Exploring mutations in a minibinder for GroES

The target is the co-chaperonin GroES from Peptoniphilaceae.

Target sequence: MNLKPLEDKLVIKKIEKEETTKSGIVLPSSAKEESNMAEVIAIGKGILDDEKKKDEIQVGDKIIFSKYAGSELEVEDEKFTIIKFSDILAVIK

Starting minibinder: GNKKVSLKELIRELEKAFRELEKIGRKNPKFKKTVEHVVETREERLREVLKKGYSEEETYKHIKHILEDAELVIKIFEEIEKEKKQ

Folding the sequences together gives this model.
Amino acid sequence: MNLKPLEDKLVIKKIEKEETTKSGIVLPSSAKEESNMAEVIAIGKGILDDEKKKDEIQVGDKIIFSKYAGSELEVEDEKFTIIKFSDILAVIK
Amino acid sequence: GNKKVSLKELIRELEKAFRELEKIGRKNPKFKKTVEHVVETREERLREVLKKGYSEEETYKHIKHILEDAELVIKIFEEIEKEKKQ
Repeated sequence: MNLKPLEDKLVIKKIEKEETTKSGIVLPSSAKEESNMAEVIAIGKGILDDEKKKDEIQVGDKIIFSKYAGSELEVEDEKFTIIKFSDILAVIK
Repeated sequence: GNKKVSLKELIRELEKAFRELEKIGRKNPKFKKTVEHVVETREERLREVLKKGYSEEETYKHIKHILEDAELVIKIFEEIEKEKKQ
């Protein structure tokens, strides 16, 4: 992967939650809710050089992020989102 | 249908959510860093929204989104605490 976010930005890949049961029944509530979860793909140098932030986030971490934030892009039919560090709400460890 | 709450009421709801987050952080040290981050970043976003010169309708939408972020974090912490008791 050659996407390198600048400054305090991250590249994330949204995690799609399973919306069907093993029996194939579509759950109405899960069909209406979009996951705000993502995996961290790349971390900007501004974060890595910040003593307060660098230990808070690592590539491969799962995060909850503000769903109204970020810019979507597509590389070779894969969708990614670029967000700022301040758009992260929680890190799932 | 339900009525749209006023902008003043929406801001009160947001302040209440921030106080709830801070309470969660004081009660459970493992959430403290996340709470501090969320409150700090959501307050900064609120200040940006108010400074930006949006229409009243656009201001309402942006503040509602900030509230939804805060409420999501509260809900997640509540779910984590429930799962630990099982």

All structures and outcomes here come from computational prediction, and none has been tested experimentally.

What does Val38Ser/Glu40Arg do to the starting binder? Both positions are in its second helix, where Val38 rests against the target's Leu89 and Glu40 has no regular partner.

Prediction: Binding diminishes, so the starting design remains the parent sequence. Ser38 hydrogen-bonds to the Leu89 backbone, while Arg40 finds no partner. The binder shifts toward the target's Ile25 and Val91, losing its Lys33 salt bridge to Glu56 and its His37 contacts, which may outweigh the gains.

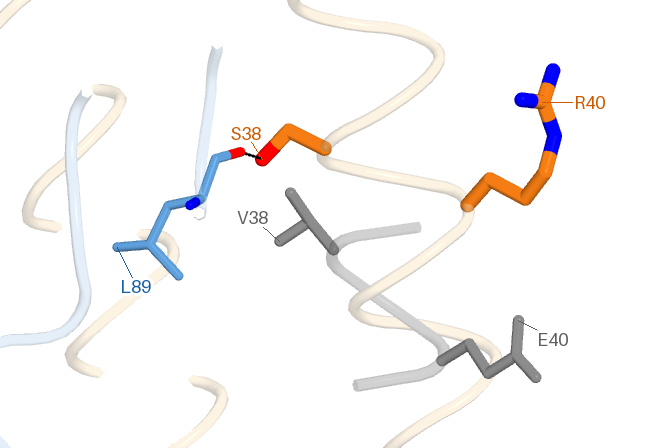
Val38Ser/Glu40Arg near target Leu89, with old side chains in gray, new ones in orange and target residues in blue. Each close-up shows one of several predicted models, with close polar atoms joined by dashes; the text counts only contacts that most of the models share.

How does Gly25Ala/His37Phe/Phe77Leu fare? His37 touches the target's Phe85 and hydrogen-bonds to its Ile88 backbone. Gly25 (first helix) and Phe77 (third helix) make no lasting contact.

Prediction: The candidate scores below the parent sequence, and its position on GroES is uncertain. Phenylalanine cannot form histidine's hydrogen bond, but no single mutation can be blamed.

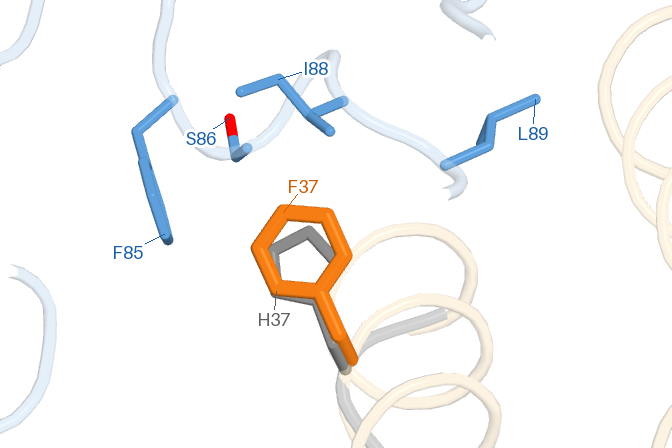
His37Phe overlaid on the earlier pose, with target Phe85, Ser86, Ile88 and Leu89.

What about Glu68Ala/Asp69Gly in the third helix? Glu68 hydrogen-bonds to the target's Tyr68, while Asp69 hydrogen-bonds to Ser66 and lies against Leu89.

Prediction: Predicted affinity decreases sharply, and no reliable binding arrangement emerges. Neither replacement can make those side-chain hydrogen bonds, and glycine may also loosen the helix.

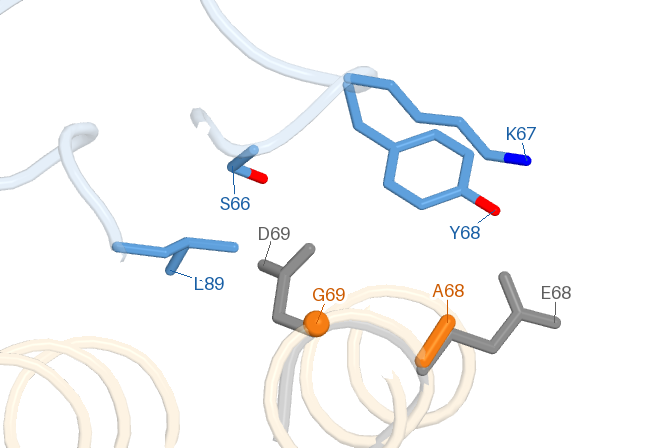
Glu68Ala/Asp69Gly overlaid on the earlier pose, with target Ser66, Lys67, Tyr68 and Leu89.

How does His37Phe/Thr41Ser compare? His37 meets the target's Phe85 and Ile88, and Thr41, a turn further along, touches Ser86.

Prediction: This pair scores far below the parent sequence, with no trustworthy placement. Giving up a hydrogen bond and a neighboring methyl group together may leave this helix poorly anchored.

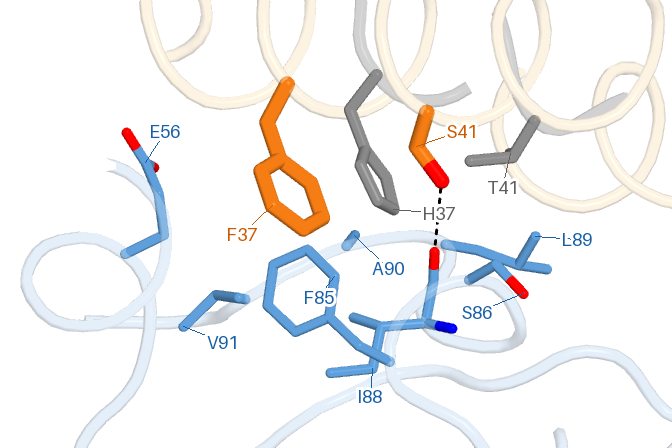
His37Phe/Thr41Ser with target Glu56, Phe85, Ser86 and Ile88 through Val91.

What happens with Thr34Ala/His37Phe/Glu40Arg? Thr34 sits against the target's Ala90, His37 contacts Phe85 and Ile88, and Glu40 is unpaired.

Prediction: The combination is predicted to boost binding and becomes the parent sequence. The binder repositions, with Phe37 nestled among the target's Glu56, Phe85, Ile88 and Leu89. Arg40 takes over from Lys33 as the salt-bridge partner of Glu56, and Ala34 only grazes Ala90 and Val91. Phe37 and Arg40 each appeared in lower-scoring candidates, so the benefit seems to depend on the combination. Perhaps the smaller alanine lets both settle into place.

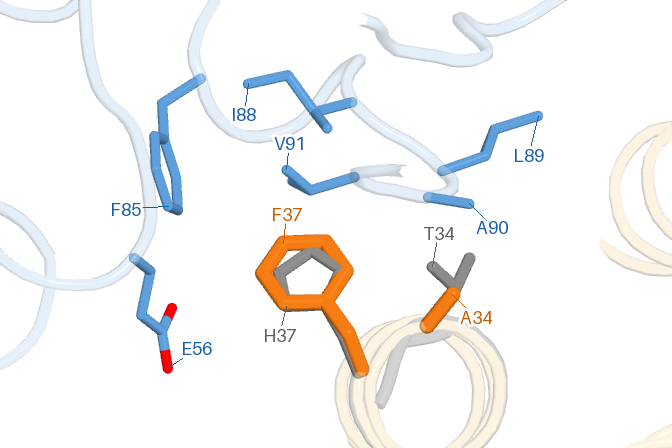
Thr34Ala/His37Phe, with the old binder overlaid on the new pose, beside target Glu56, Phe85 and Ile88 through Val91.

What does Val38Ser/Lys51Glu do here? Val38 still leans on the target's Leu89, while Lys51, further along the second helix, has no steady partner.

Prediction: Predicted affinity increases, and both mutations are carried forward. Ser38 hydrogen-bonds to the Leu89 backbone and the binder's Phe37 gains contact with Ala90, though its Phe77 loses touch with Ile64. Glu51 stays unengaged. Serine made the same bond in the first candidate, so its value probably depends on its neighbors, and a contribution from Glu51 cannot be excluded.

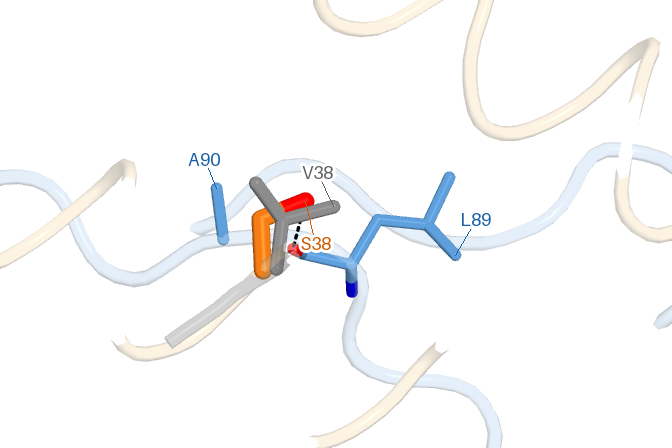
Val38Ser beside target Leu89 and Ala90.

How does Arg40Lys/Glu68Leu fare? Arg40 forms the salt bridge with the target's Glu56, and Glu68 both touches and hydrogen-bonds to the target's Tyr68.

Prediction: Binding diminishes, and the parent sequence stays. Lys40 keeps the charge but not the bridge, perhaps for lack of arginine's reach. Leu68 still touches the tyrosine but cannot hydrogen-bond to it. Either loss could matter.

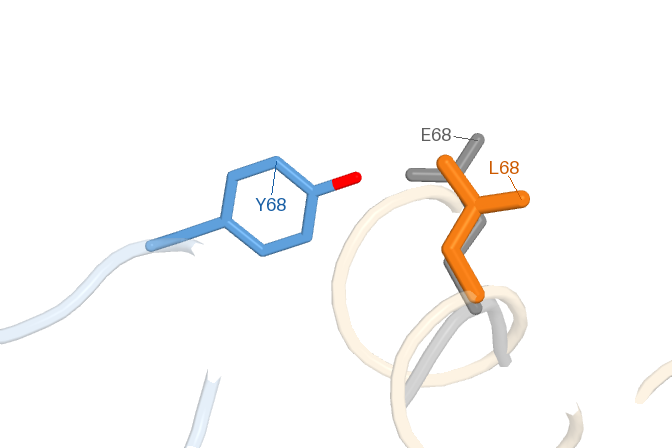
Glu68Leu beside target Tyr68.

What about His65Trp/Lys75Arg, both in the third helix? His65 lies against the target's Tyr68, and Lys75 has no consistent contact at this stage.

Prediction: The candidate scores below the parent sequence. Trp65 keeps the tyrosine contact and Arg75 gains no partner, so the contacts do not explain the drop.

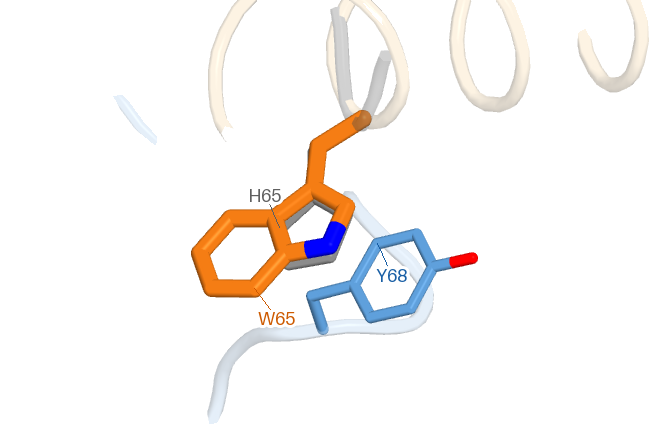
His65Trp beside target Tyr68.

What is the effect of Phe37Leu/Asp69Gln? Phe37 spans the target's Glu56, Phe85 and Ile88 through Val91. Asp69 hydrogen-bonds to Ser66 and touches Tyr68 and Leu89.

Prediction: There is a steep fall in predicted affinity, and the binder can no longer be placed with confidence. Leucine may cover too little of this largely hydrophobic patch, while glutamine is longer than aspartate and lacks its charge. Their effects cannot be separated.

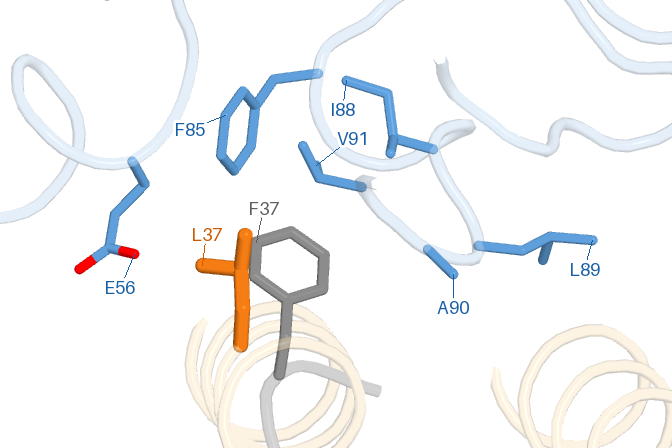
Phe37Leu with target Glu56, Phe85 and Ile88 through Val91.

How does Lys16Glu/Lys30Glu/Arg42Ala compare? Lys16, in the first helix, has no target partner. In the second, Lys30 brushes the target's Ile25, and Arg42 touches Leu89 and hydrogen-bonds to the backbone of Ser86 and Ile88.

Prediction: Predicted affinity is essentially unchanged, and the mutations are not kept. Glu30 sits more firmly against Ile25, while Glu16 and Ala42 make no lasting contact. Either the Arg42 bonds matter less than they appear to, or the other mutations offset their loss.

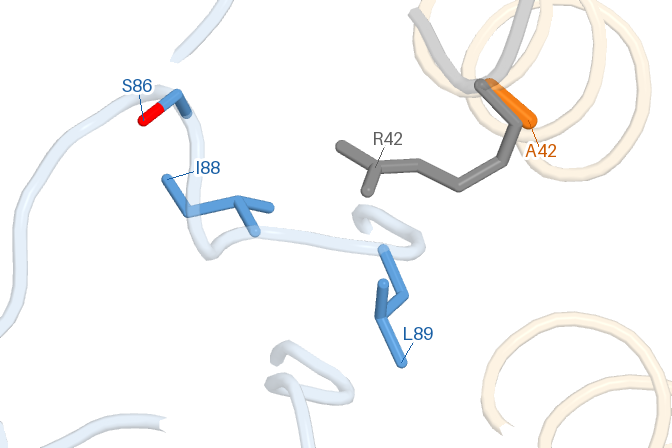
Arg42Ala with target Ser86, Ile88 and Leu89.

What happens with Lys30Glu/Phe31Leu? Lys30 only skims the target's Ile25, and neighboring Phe31 has no regular contact.

Prediction: This pair scores above the parent sequence and replaces it. Glu30 settles against Ile25, Leu31 lightly touches the same residue, and the binder's Phe77 regains the target's Ile64. A smaller side chain at position 31 may let the helices seat better, though neither mutation is tested alone.

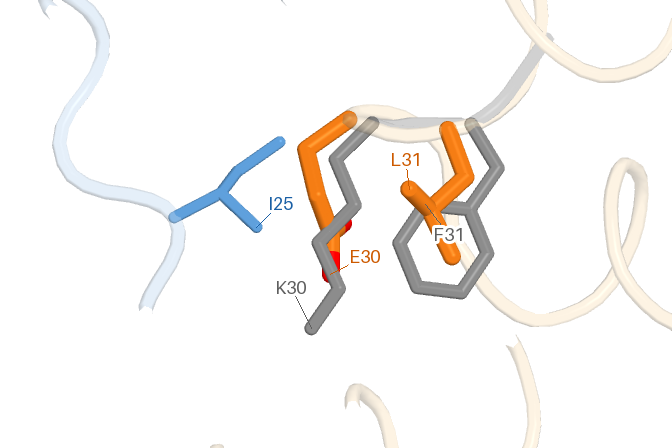
Lys30Glu/Phe31Leu beside target Ile25.

What does Phe77Leu/Lys84Leu do? Phe77 now rests on the target's Ile64, Ala90 and Ile92. Lys84, in the binder's tail, has no steady partner.

Prediction: The score is about level with that of the parent sequence, which stays. Leu77 only brushes Ile64 and Ile92, Leu84 just reaches Ile25, and the binder's Ile80 loses Ile25. This edge of the interface seems to tolerate some reshuffling of hydrophobic contacts.

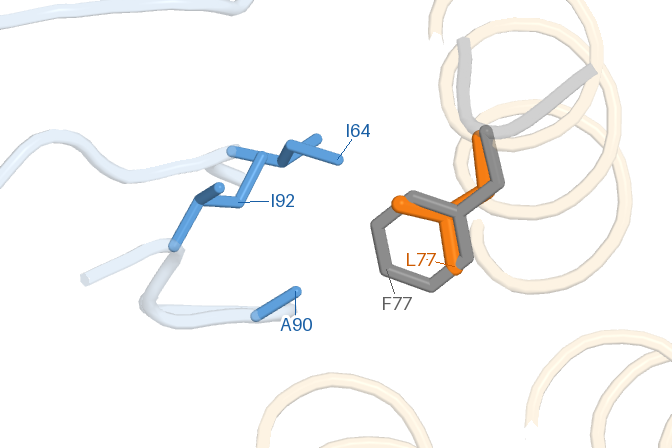
Phe77Leu with target Ile64, Ala90 and Ile92.

How does Leu72Tyr/Ile76Glu fare? In the third helix, Leu72 touches the target's Asn36 and Ile64, and Ile76 touches Met37 and Ile64.

Prediction: Predicted affinity decreases, despite new polar contacts. Tyr72 hydrogen-bonds to the Asn36 backbone and Glu76 forms a salt bridge with the target's Lys17. However, the binder's Glu30, Val73 and Glu79 lose Ile25, Ile64 and Pro28, respectively. Placing a charge against hydrophobic side chains, with a bulkier ring nearby, may cost more than the new bonds return.

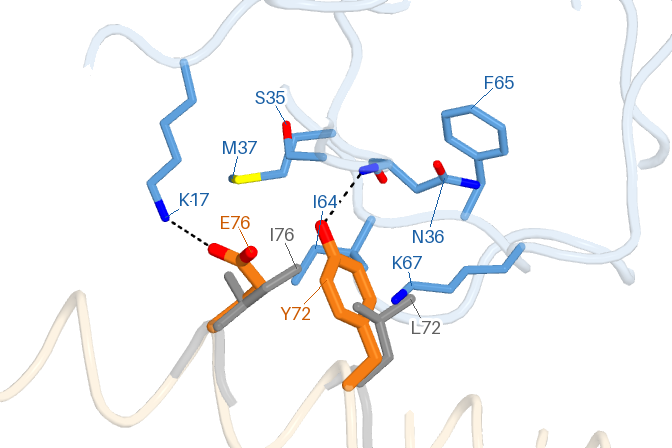
Leu72Tyr/Ile76Glu with target Lys17, Ser35, Asn36, Met37, Ile64, Phe65 and Lys67.

What about Lys23Glu/Lys64Arg? These binder lysines, in the first and third helices, make no sustained contact with GroES.

Prediction: Binding holds roughly steady, and the parent sequence is retained. Neither replacement engages the target, which probably explains why even a charge reversal makes little difference.

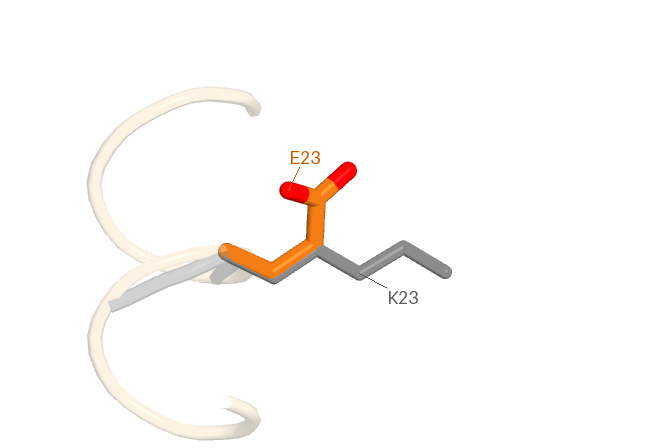
Lys23Glu, with no target residue close enough to draw.

What is the effect of His65Lys/Ile80Asp? His65 adjoins the target's Tyr68, while Ile80, further along the same helix, lies against Ile25 and Pro28.

Prediction: The mutations are predicted to diminish binding and are dropped. Lys65 hydrogen-bonds to the target's Ser66 and Lys67 backbone, but the binder's Glu68 loses the tyrosine. Asp80 has no steady partner, and Glu30 loses Ile25. A short, charged side chain is probably a poor match for that nonpolar patch, though the change at position 65 may contribute too.

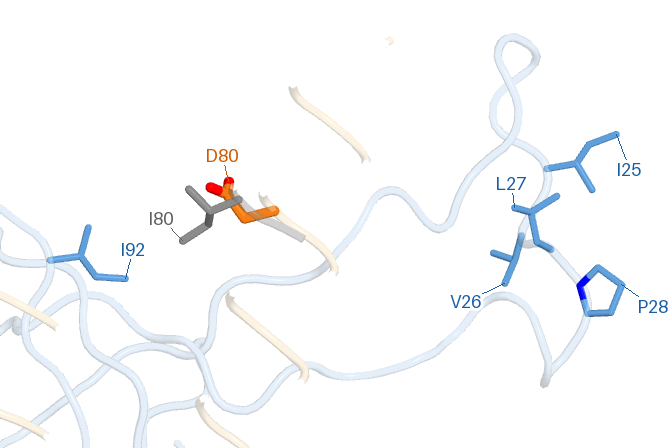
Ile80Asp beside target Ile25 through Pro28 and Ile92.

How does His65Leu/Glu68Tyr/Phe77Tyr compare? His65 and Glu68 both touch the target's Tyr68, with Glu68 supplying a hydrogen bond. Phe77 covers Ile64, Ala90 and Ile92.

Prediction: The candidate scores far below the parent sequence. Both new residues at 65 and 68 touch the target's tyrosine, but the hydrogen bond is gone, and Tyr77 only grazes Ala90. The binder shifts, separating its Glu30, Phe37 and Leu72 from Ile25, Leu89 and Ile64. Besides the lost bond, the added hydroxyl at 77 may be unwelcome in hydrophobic surroundings.

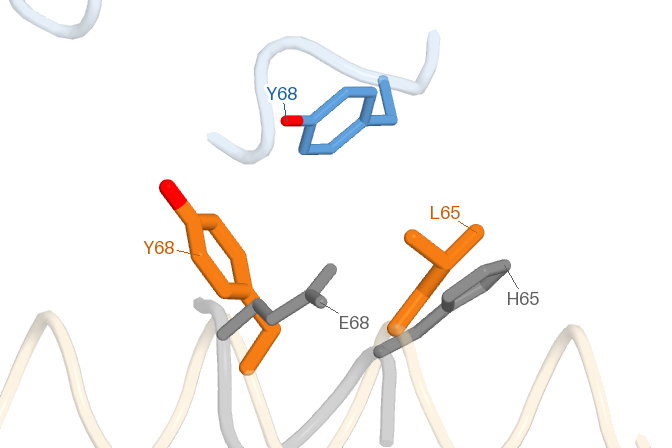
His65Leu/Glu68Tyr beside target Tyr68.

What happens with Lys33Gly/Leu46Ala? Both sit in the binder's second helix, and neither has a regular target partner in the parent sequence.

Prediction: Predicted affinity hardly moves, and neither mutation is kept. Both replacements stay clear of the target. Lys33 is presumably dispensable now that Arg40 pairs with the target's Glu56.

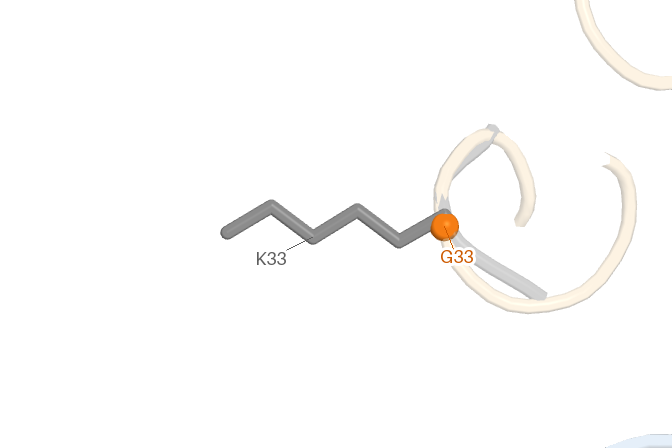
Lys33Gly, with no target residue close enough to draw.

The best design overall carries Lys30Glu/Phe31Leu/Thr34Ala/His37Phe/Val38Ser/Glu40Arg/Lys51Glu. It scores far above the starting binder, with a confidently predicted interface.

Final sequence: GNKKVSLKELIRELEKAFRELEKIGRKNPELKKAVEFSVRTREERLREVLEKGYSEEETYKHIKHILEDAELVIKIFEEIEKEKKQ

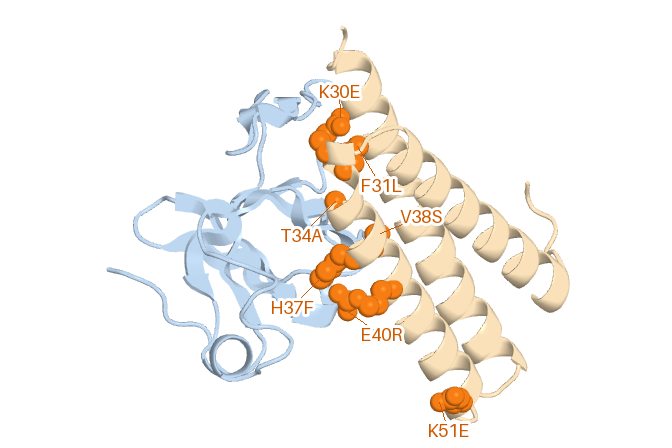
The final complex, with the target in pale blue, the binder in pale orange and side chains that differ from the start as orange spheres.

So what does GroES want from a binder? On the second helix, the predictions favor phenylalanine at 37 over the target's Phe85 and Ile88 through Val91, together with alanine at 34 and arginine at 40 to reach Glu56. In that setting, serine at 38 offers a hydrogen bond to the Leu89 backbone, and Glu30 with Leu31 suits the edge near Ile25.

On the third helix, they favor keeping His65, Glu68 and Asp69 facing the target's Ser66 to Tyr68 loop. Every candidate that alters these positions scores lower, although each carries more than one mutation. Further along, the binder's Leu72, Val73, Ile76, Phe77 and Ile80 provide nonpolar cover around the target's Ile25, Pro28, Met37, Ile64 and Ile92, with some apparent tolerance for leucine at 77.

The predictions argue against putting charged or polar groups into that hydrophobic row, giving up the hydrogen bonds at 68 and 69, or assuming that a mutation behaves the same way beside different neighbors.